# Antibody design against a Bacillota helix-turn-helix domain

A tyrosine lay at the centre of this largely helical site, between a hydrophobic patch and a group of charged side chains. It belonged to the target, a helix-turn-helix conjugative transposon-like domain-containing protein from Bacillota.

Target sequence: MKMEFEELLFRAKADDKQAVEQIIEMYRPLVIKNALVNGVFDEDLYQELMVEVVKCIQYFEKLE

Starting antibody Fv: VH: EVQLVQSGAEVKKPGSSVKVSCKASGGTFSNYAFSWVRQAPGQGLEWMGVIIPILGTTNYAQKFQGRVTITADESTSTAYMELSSLRSEDTAVYYCARGFLFHYAISSWGQGTLVTVSS VL: NFMLTQPHSVSESPGKTVTISCTRSSGDIGDHSVQWYQQRPGSAPTTVIYEGSLRPSGVPDRFSGSIDSSSNSASLTISGLKTEDEADYYCQSQSIDESVAVFGGGTKLTVL

Computed backbone of the complex, before any changes:
């Protein structure tokens, strides 16, 4: 689990875009949980949160 | 709100290519995944591939690898699917679909484009 | 590669409950996102379930989805059947390793 995540981060820094997709998939349960508003799934919030996850990964790719 | 408007029906000869367009309105175009799904007459849905503009990635079903090209033009909010080396078995309704960045879950479907391949 | 297998057809009477299964041939279905789509004759599909059990806005709560890890399957359950539910239903999931999606073969629901 930690080794798979660190390996995916290494691959992402090497411009492996499928590794980026796998990192995003690992956050799926957390994003779904945070997209529940009063127990109701909010599709727009889900998409906004996913965009933020993507932006964070892209920022990380640019750092050492 | 969200609308996916596809180009019109096409009739093609075997061996040629077809390029179907899908103009999206609503939301920020580059933030969504755009999939192409086809349906032959009387048959089920068949996933062809996806483009995710914010990630700069495309992924294709193995069956279509080498024959399908999916592209996007952010300036016109339009996704495209081009299928080459057409055969009669490629006769189908081709749907564009907009969905979440991953899972390839589809939230909106275009109206479909009938492509008929006949000699 | 994997396949999603659905029954070819199911039928049931108005007011009753039907369950449509979707069995994944390899890989744990619980480790993947599962969607369900409804397609009425002559129409584009619409989404009725995503993420195994979540309903889009506007989908009646009589539509529900579940995952059964022991049989490696997803299920769409429609209670209080109405004639308007007569349609083809497709499940869909993805392969994380290959970043591709697959549809099931589809199930024709007849409401008699």
């Amino acid at each position: 689990m930690k080794m798979e995540f660190e390996e995916l981060l290494f691959r992402a820094k090497a411009d492996d875009k499928q590794a980026v997709e796998q990192i995003i998939e690992m956050y799926r349960p957390l994003v779904i949980k945070n997209a529940l508003v009063n127990g109701v799934f909010d599709e727009d919030l889900y998409q906004e949160l996913m965009v933020e996850v993507v932006k964070c990964i892209q920022y990380f790719e640019k750092l050492e | 709100e969200v609308q996916l408007v596809q180009s019109g029906a096409e009739v093609k000869k075997p061996g040629s290519s077809v390029k179907v367009s899908c103009k999206a309105s609503g939301g920020t175009f580059s933030n969504y995944a755009f999939s192409w799904v086809r349906q032959a007459p009387g048959q089920g849905l068949e996933w062809m591939g996806v483009i995710i503009p914010i990630l700069g990635t495309t992924n294709y079903a193995q069956k279509f690898q080498g024959r399908v090209t999916i592209t996007a033009d952010e300036s016109t909010s339009t996704a495209y699917m081009e299928l080459s080396s057409l055969r009669s078995e490629d006769t189908a309704v081709y749907y564009c679909a907009r969905g979440f960045l991953f899972h390839y879950a589809i939230s909106s479907w275009g109206q479909g484009t009938l492509v008929t391949v006949s000699s | 590669n994997f396949m999603l297998t659905q029954p070819h057809s199911v039928s049931e009477s108005p007011g009753k409950t039907v369950t449509i299964s979707c069995t994944r041939s390899s890989g744990d279905i619980g480790d993947h996102s599962v969607q369900w789509y409804q397609q009425r004759p002559g129409s584009a599909p619409t989404t009725v379930i995503y993420e195994g059990s979540l309903r889009p806005s506007g989908v009646p709560d009589r539509f529900s989805g579940s995952i059964d890890s022991s049989s490696n399957s997803a299920s769409l359950t429609i209670s209080g059947l109405k004639t308007e539910d007569e349609a083809d239903y497709y499940c869909q999931s993805q392969s994380i390793d290959e970043s591709v999606a697959v549809f099931g073969g589809g199930t024709k629901l007849t409401v008699l």

All structures and binding effects described here were computed, and none was measured. Numbering is sequential along each chain.

In the starting model, heavy-chain CDR-H3 covered that tyrosine, target Tyr46, along with Met50 and Val51, while CDR-H2 reached target Val54. The light chain met target Glu21, Glu25, Arg28, Phe41 and Glu43. A script chose the substitutions, and each mutant was made from and compared with the incumbent, the best design so far.

## The hydrophobic patch and target Glu21

The first mutant combined heavy-chain I54L/T57S/L101A with light-chain A101T. Heavy-chain Ile54 had touched target Val54 and Gln58, Thr57 had rested on target Lys17, and Leu101 on target Met50 and Val51. Light-chain Ala101 had no lasting contact. The mutant ranked worse and was dropped. It could not be placed reliably, so lost hydrophobic packing was only a possible cause.

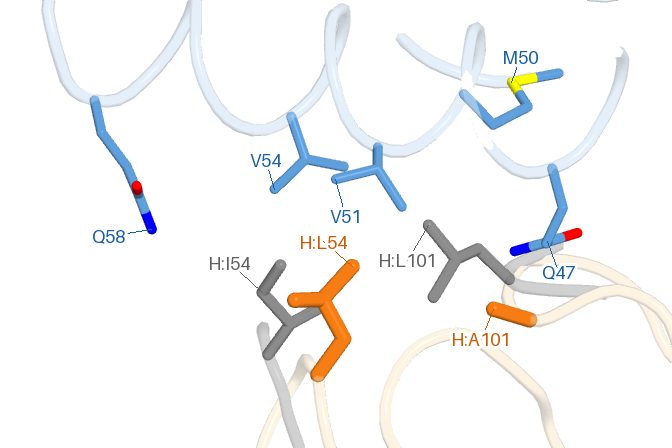
Heavy-chain I54L/L101A near target Met50, Val51, Val54 and Gln58, with old side chains gray, new ones orange and target residues blue. The close-ups each come from a single predicted structure, whose polar contacts are dashed; the text counts only contacts that most of the models share.

Light-chain S99R replaced a serine that hydrogen-bonded to target Glu21. The substitution was predicted to be neutral and was not kept. The arginine formed a salt bridge with Glu21 and lay against target Gln18. Trading an existing hydrogen bond for an ion pair may have gained little, since charges are costly to strip of water.

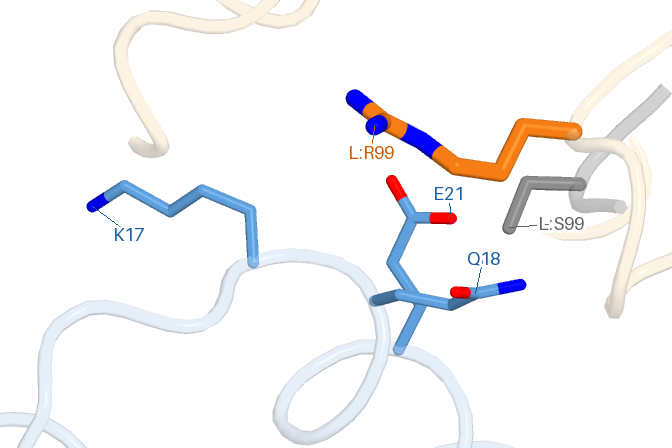
Light-chain S99R beside target Lys17, Gln18 and Glu21.

Heavy-chain T57S/L101A shortened the side chains on target Lys17 and the hydrophobic patch, while light-chain H32Q changed a residue that grazed target Arg28. The ranking hardly moved, and the incumbent stayed. Heavy-chain Ala101 made a backbone hydrogen bond to target Gln47, and light-chain CDR-L3 gained bonds to target Gln18 and Gln22. These may have offset the weaker Lys17 contact and the lost contacts of heavy-chain Ile54.

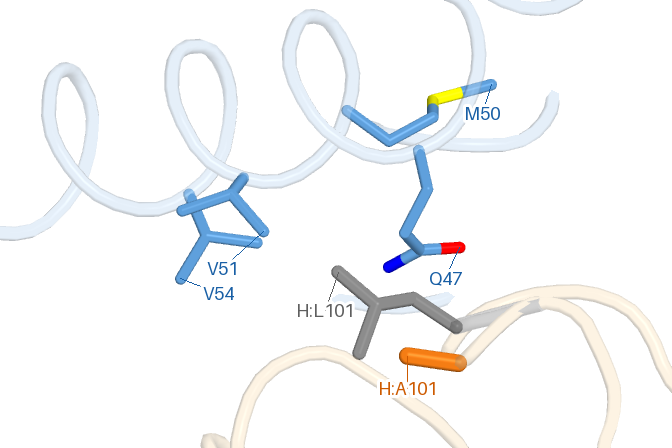
Heavy-chain L101A with target Gln47, Met50, Val51 and Val54.

## Around target Tyr46

In heavy-chain G56L/F100P with light-chain S57P, the main contact at stake was that of Phe100 with target Glu43 and Tyr46. The glycine had no steady partner, and the serine only brushed Glu43. The modelled interaction was about as strong as before, so nothing was carried forward. The heavy-chain proline still met Tyr46, and heavy-chain Ser107 replaced light-chain Tyr50 in hydrogen bonding to Glu43, which perhaps compensated for the missing aromatic ring.

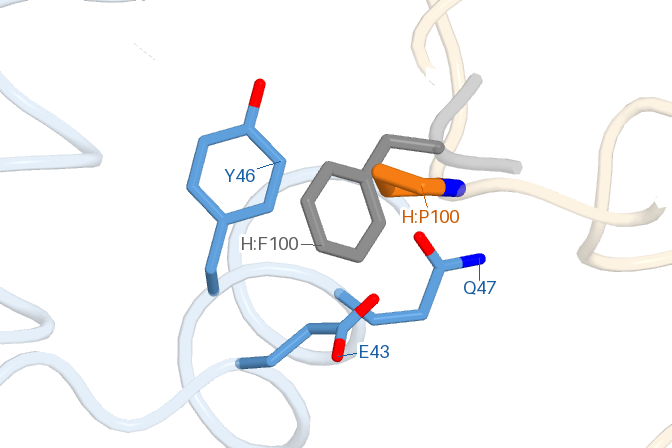
Heavy-chain F100P against target Glu43, Tyr46 and Gln47.

Heavy-chain Y32S/H103L came with light-chain L54I/S99R. His103 had hydrogen-bonded to target Glu25 and Tyr46 and leaned on Arg28, while Tyr32, Leu54 and Ser99 had met target Gln47, Phe41 and Glu21, respectively. This mutant ranked level with the incumbent and was set aside. Heavy-chain Leu103 packed against target Ile32 and Tyr46, and the arginine again paired with Glu21, plausibly balancing the histidine's lost bonds.

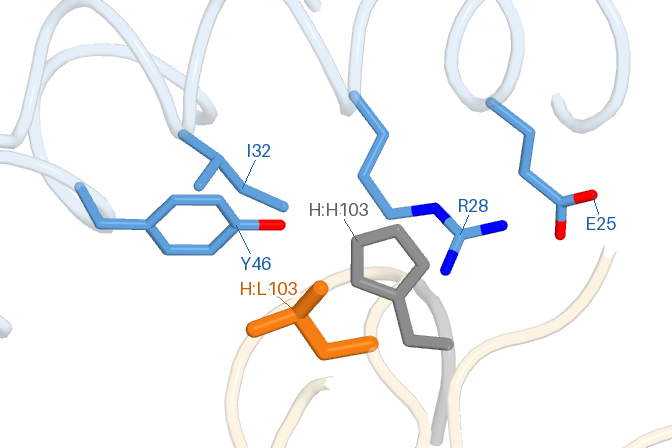
Heavy-chain H103L among target Glu25, Arg28, Ile32 and Tyr46.

## CDR-H2 and the CDR3 loops

Heavy-chain I52N changed an isoleucine that only just reached target Glu21. It was predicted to be beneficial, and the mutant became the incumbent. Asparagine engaged Glu21 no more closely. Elsewhere, heavy-chain Leu101 gained backbone hydrogen bonds to target Tyr46 and Gln47, while heavy-chain Ile54 lost its bond to target Gln58 and some light-chain packing disappeared. These contacts did not clearly explain the gain.

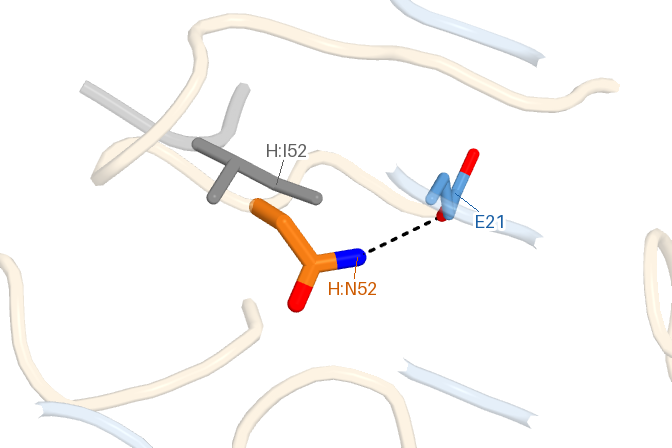
Heavy-chain I52N next to target Glu21.

Heavy-chain L101A was then made alone, at a leucine that held those backbone bonds and covered target Met50. The modelled interaction got weaker, and leucine stayed. Alanine scarcely reached target Gln47, the antibody shifted, and heavy-chain Asn59 lost its hydrogen bond to target Glu21. In this background, the larger side chain probably helped seat the loop.

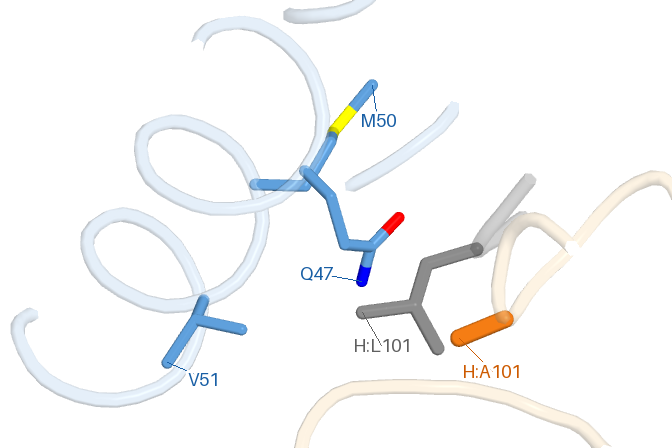
Heavy-chain L101A facing target Gln47, Met50 and Val51.

The same heavy-chain L101A was next joined by light-chain D97E/S99R, two positions then without steady target contacts. This combination ranked better, and all three substitutions were carried forward. Light-chain Arg99 formed a salt bridge with target Glu21, while Glu97 stayed free and the alanine only skimmed target Gln47. The pose shifted, bringing heavy-chain Tyr32 and Arg98 onto target Asp44. Light-chain Arg99 may have been worth more here because it added a contact where earlier it had replaced one, though its share was not isolated.

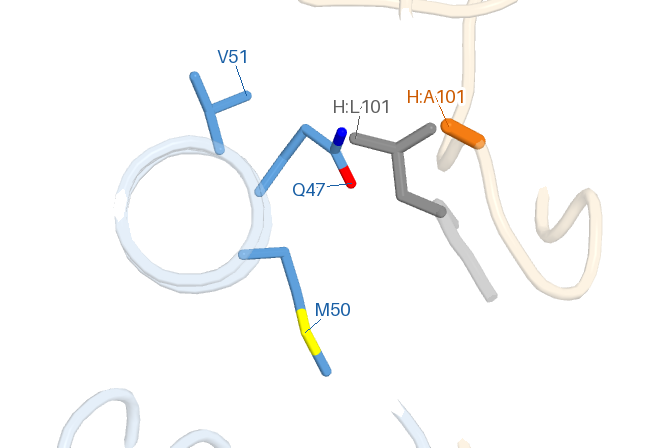
Heavy-chain L101A in the combined mutant, with target Gln47, Met50 and Val51.

## CDR-H1 and the acidic edge

Heavy-chain N31I/Y32F/R98Y with light-chain Y50A altered a polar network. Asn31 had touched target Gln47 and Val51, Tyr32 and Arg98 had bonded to target Asp44, and the light-chain tyrosine had engaged target Phe41 and Glu43. Predicted to be strongly deleterious, the set was rejected. No dependable pose emerged, but removing the partners of the target's carboxylates was a likely cause.

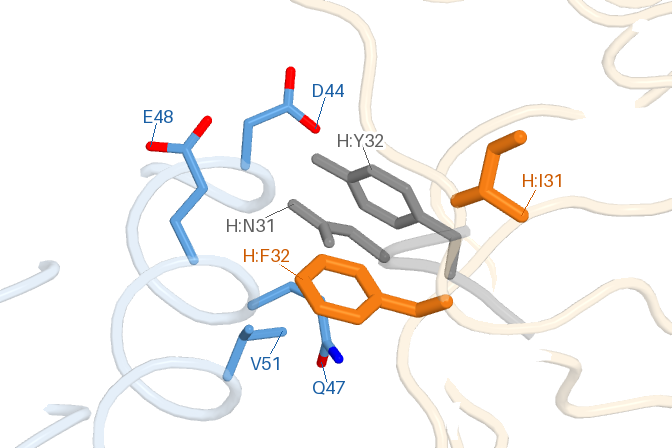
Heavy-chain N31I/Y32F laid onto the earlier design's pose, near target Asp44, Gln47, Glu48 and Val51.

Another mutant paired heavy-chain N31H/G99N with light-chain I96F/E97S. Asn31 had contacted target Gln47 and Val51, Ile96 had lain on target Glu25, and the other two had no regular partner. It ranked far worse and was discarded. The histidine kept the old contacts and added a hydrogen bond to target Glu48, and the phenylalanine still met Glu25. However, heavy-chain His103 lost its bond to target Tyr46, light-chain Arg55 lost a backbone bond to target Phe41, and heavy-chain Arg98 moved from target Asp44 to Glu43. These changes did not readily account for so large a drop.

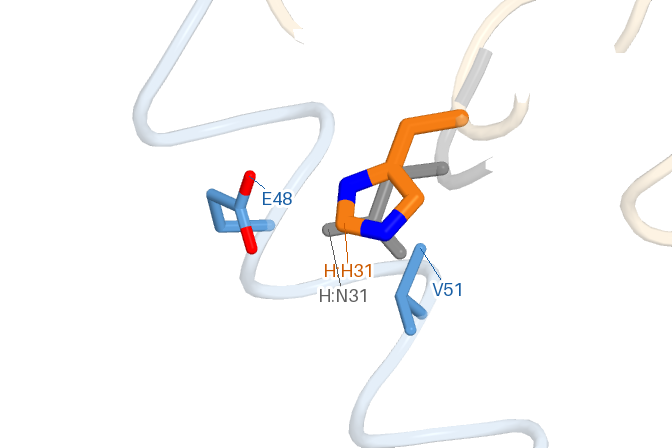
Heavy-chain N31H beside target Glu48 and Val51.

## The flanks at target Lys17 and Glu43

Heavy-chain T57S, now alone, removed a methyl group from the threonine resting on target Lys17. The modelled interaction weakened, so threonine was retained. Serine made no lasting contact, which suggested that the methyl had packed usefully along the lysine's hydrocarbon stem. Other changes may have masked this cost in the earlier neutral combination.

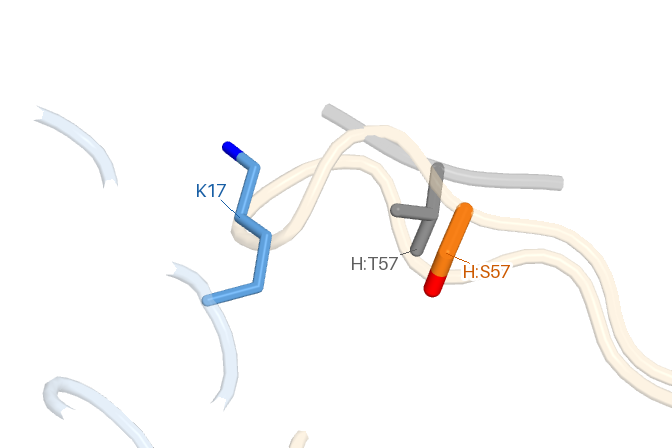
Heavy-chain T57S next to target Lys17.

Heavy-chain N52I/G99N/S107A was combined with light-chain Q94E. Of the old residues, only Ser107 had a steady contact, with target Glu43. The modelled interaction got stronger, and this mutant took over as incumbent. The new side chains did little directly: Ile52, Ala107 and Glu94 grazed target Glu21, Glu43 and Arg28, respectively, and Asn99 had no stable partner. The benefit may have been indirect, as heavy-chain Ile54 regained its bond to target Gln58, Leu55 settled on target Val54, and Arg98 switched from target Asp44 to Glu43. No single substitution could be credited.

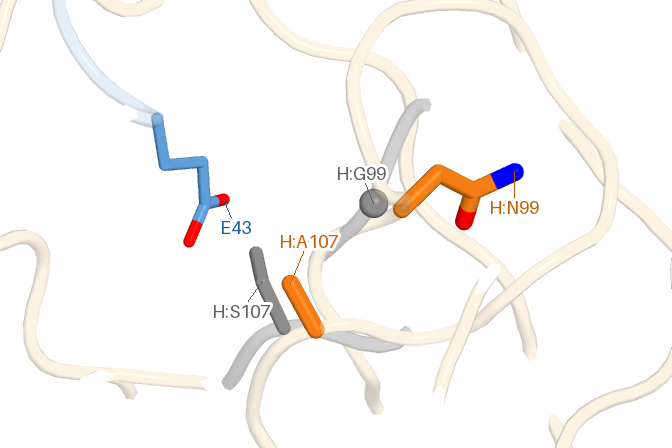
Heavy-chain G99N/S107A near target Glu43, with the old binder laid onto the new pose.

## The central site and its charged border

Heavy-chain A101L/H103Y/A107Y with light-chain S33W enlarged four side chains. Ala101 had fitted against target Tyr46, Gln47 and Met50, and His103 had hydrogen-bonded to target Glu25, Arg28 and Tyr46. The other two had only marginal contacts. The mutant ranked far worse and was not kept. Tyr103 packed against Arg28 and Tyr46 without the histidine's bonds, Leu101 reached target Val51, and the tryptophan lay on target Arg28 and Pro29. Heavy-chain Leu55 and Phe102 each lost some hydrophobic packing, so crowding may have compounded the polar losses.

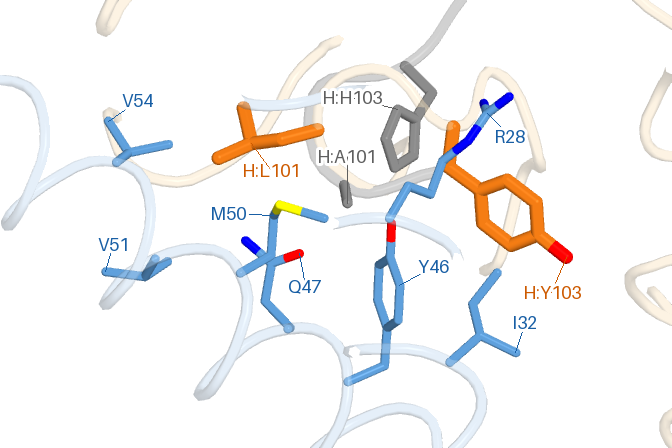
Heavy-chain A101L/H103Y among target Arg28, Tyr46, Met50 and Val51.

Heavy-chain Y32R/I54E/Y104S came with light-chain E51D. Tyr32 had rested on target Gln47 and Ile54 on target Val54, while Tyr104 had hydrogen-bonded to target Glu21 and Glu51 had paired with target Arg28. The prediction was strongly deleterious, leaving the incumbent in place. The pose was too uncertain to interpret, although a carboxylate facing valine and shorter side chains opposite charged partners were both plausible liabilities.

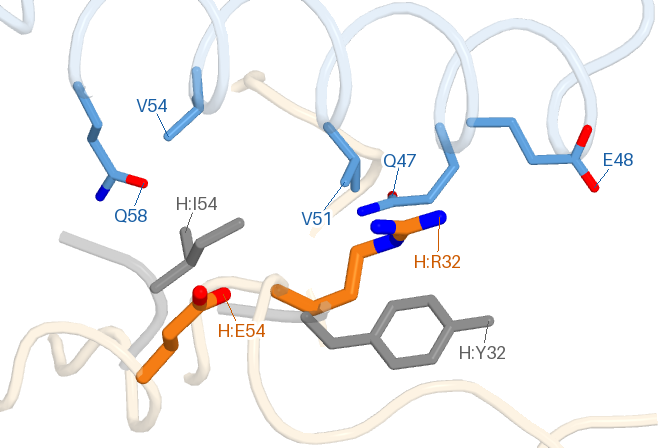
Heavy-chain Y32R/I54E laid onto the earlier design's pose, near target Gln47, Val51, Val54 and Gln58.

Heavy-chain N31S/Y32L/I54M/A101L changed residues that had lined the target from Tyr46 and Gln47 to Val54 and Gln58. The modelled interaction became much weaker, and the set was dropped. Ser31 lacked the packing on target Val51, Leu32 hardly reached Gln47, and Met54 kept Val54 but lost the Gln58 bond. Leu101 still covered target Met50, while heavy-chain His103 let go of target Glu25. Several small losses probably added up.

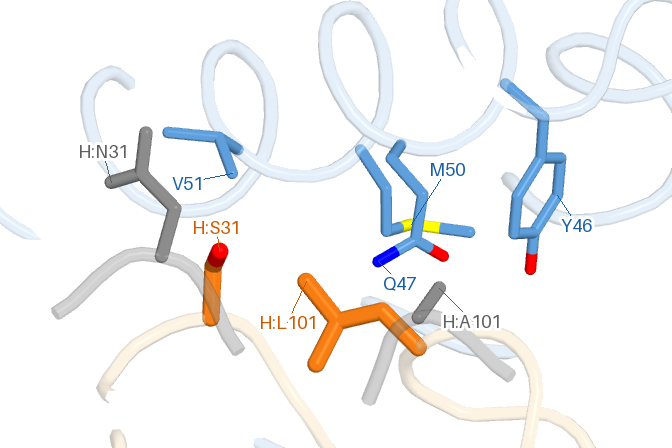
Heavy-chain N31S/A101L with target Tyr46, Gln47, Met50 and Val51.

Light-chain R99D reversed the charge of the residue that lay on target Gln18 and formed a salt bridge with Glu21. It ranked far worse, and arginine stayed. The aspartate sat close to Glu21, and heavy-chain Tyr104 and His103 lost their hydrogen bonds to target Glu21 and Glu25, respectively. Repulsion between the acids probably unsettled the neighbouring contacts.

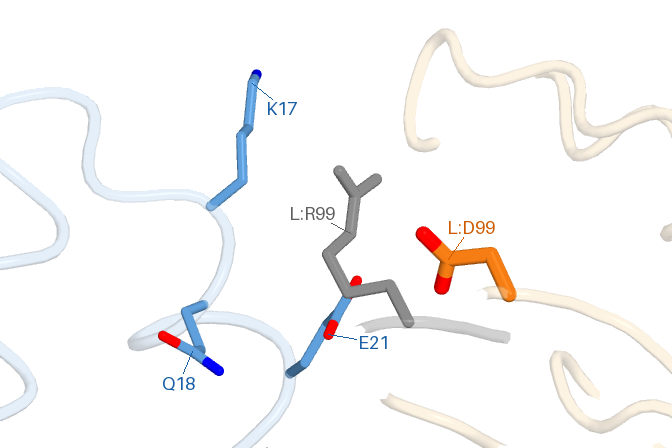
Light-chain R99D beside target Lys17, Gln18 and Glu21.

## The interface as a whole

The best design was the incumbent produced by heavy-chain N52I/G99N/S107A with light-chain Q94E. Because heavy-chain position 52 had reverted, it differed from the start by heavy-chain G99N/L101A/S107A and light-chain Q94E/D97E/S99R. It ranked far better than the start, and its interface was predicted with moderate confidence.

Final design: VH: EVQLVQSGAEVKKPGSSVKVSCKASGGTFSNYAFSWVRQAPGQGLEWMGVIIPILGTTNYAQKFQGRVTITADESTSTAYMELSSLRSEDTAVYYCARNFAFHYAIASWGQGTLVTVSS VL: NFMLTQPHSVSESPGKTVTISCTRSSGDIGDHSVQWYQQRPGSAPTTVIYEGSLRPSGVPDRFSGSIDSSSNSASLTISGLKTEDEADYYCQSESIEERVAVFGGGTKLTVL

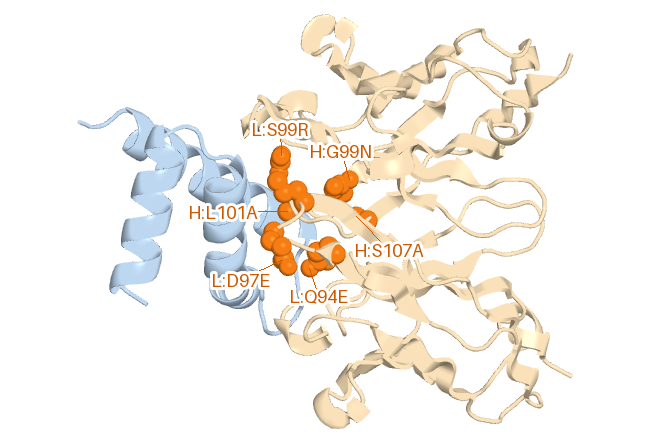
The whole final complex, with the target pale blue, the binder pale orange and side chains that differ from the start as orange spheres.

The predictions favored nonpolar side chains at heavy-chain 54, 55 and 102 over the patch around target Met50, Val51 and Val54, and threonine at heavy-chain 57 against target Lys17. Near target Tyr46, heavy-chain Phe100 supplied packing and His103 hydrogen bonds, although proline and leucine, respectively, were tolerated in early combinations. Heavy-chain 101 depended on context, with alanine favored only alongside other substitutions.

Around this core, the favored design complemented the target's charges. Light-chain Arg99 and heavy-chain Tyr104 met target Glu21, heavy-chain Arg98 and light-chain Tyr50 met target Glu43, and light-chain Glu51 met target Arg28. Heavy-chain Asn31 and Tyr32 held target Gln47.

The predictions argued most clearly against an acid at light-chain 99. Less directly, because the substitutions came in groups, they disfavored stripping partners from the target's acids, putting charge on the hydrophobic patch and enlarging several CDR-H3 side chains at once.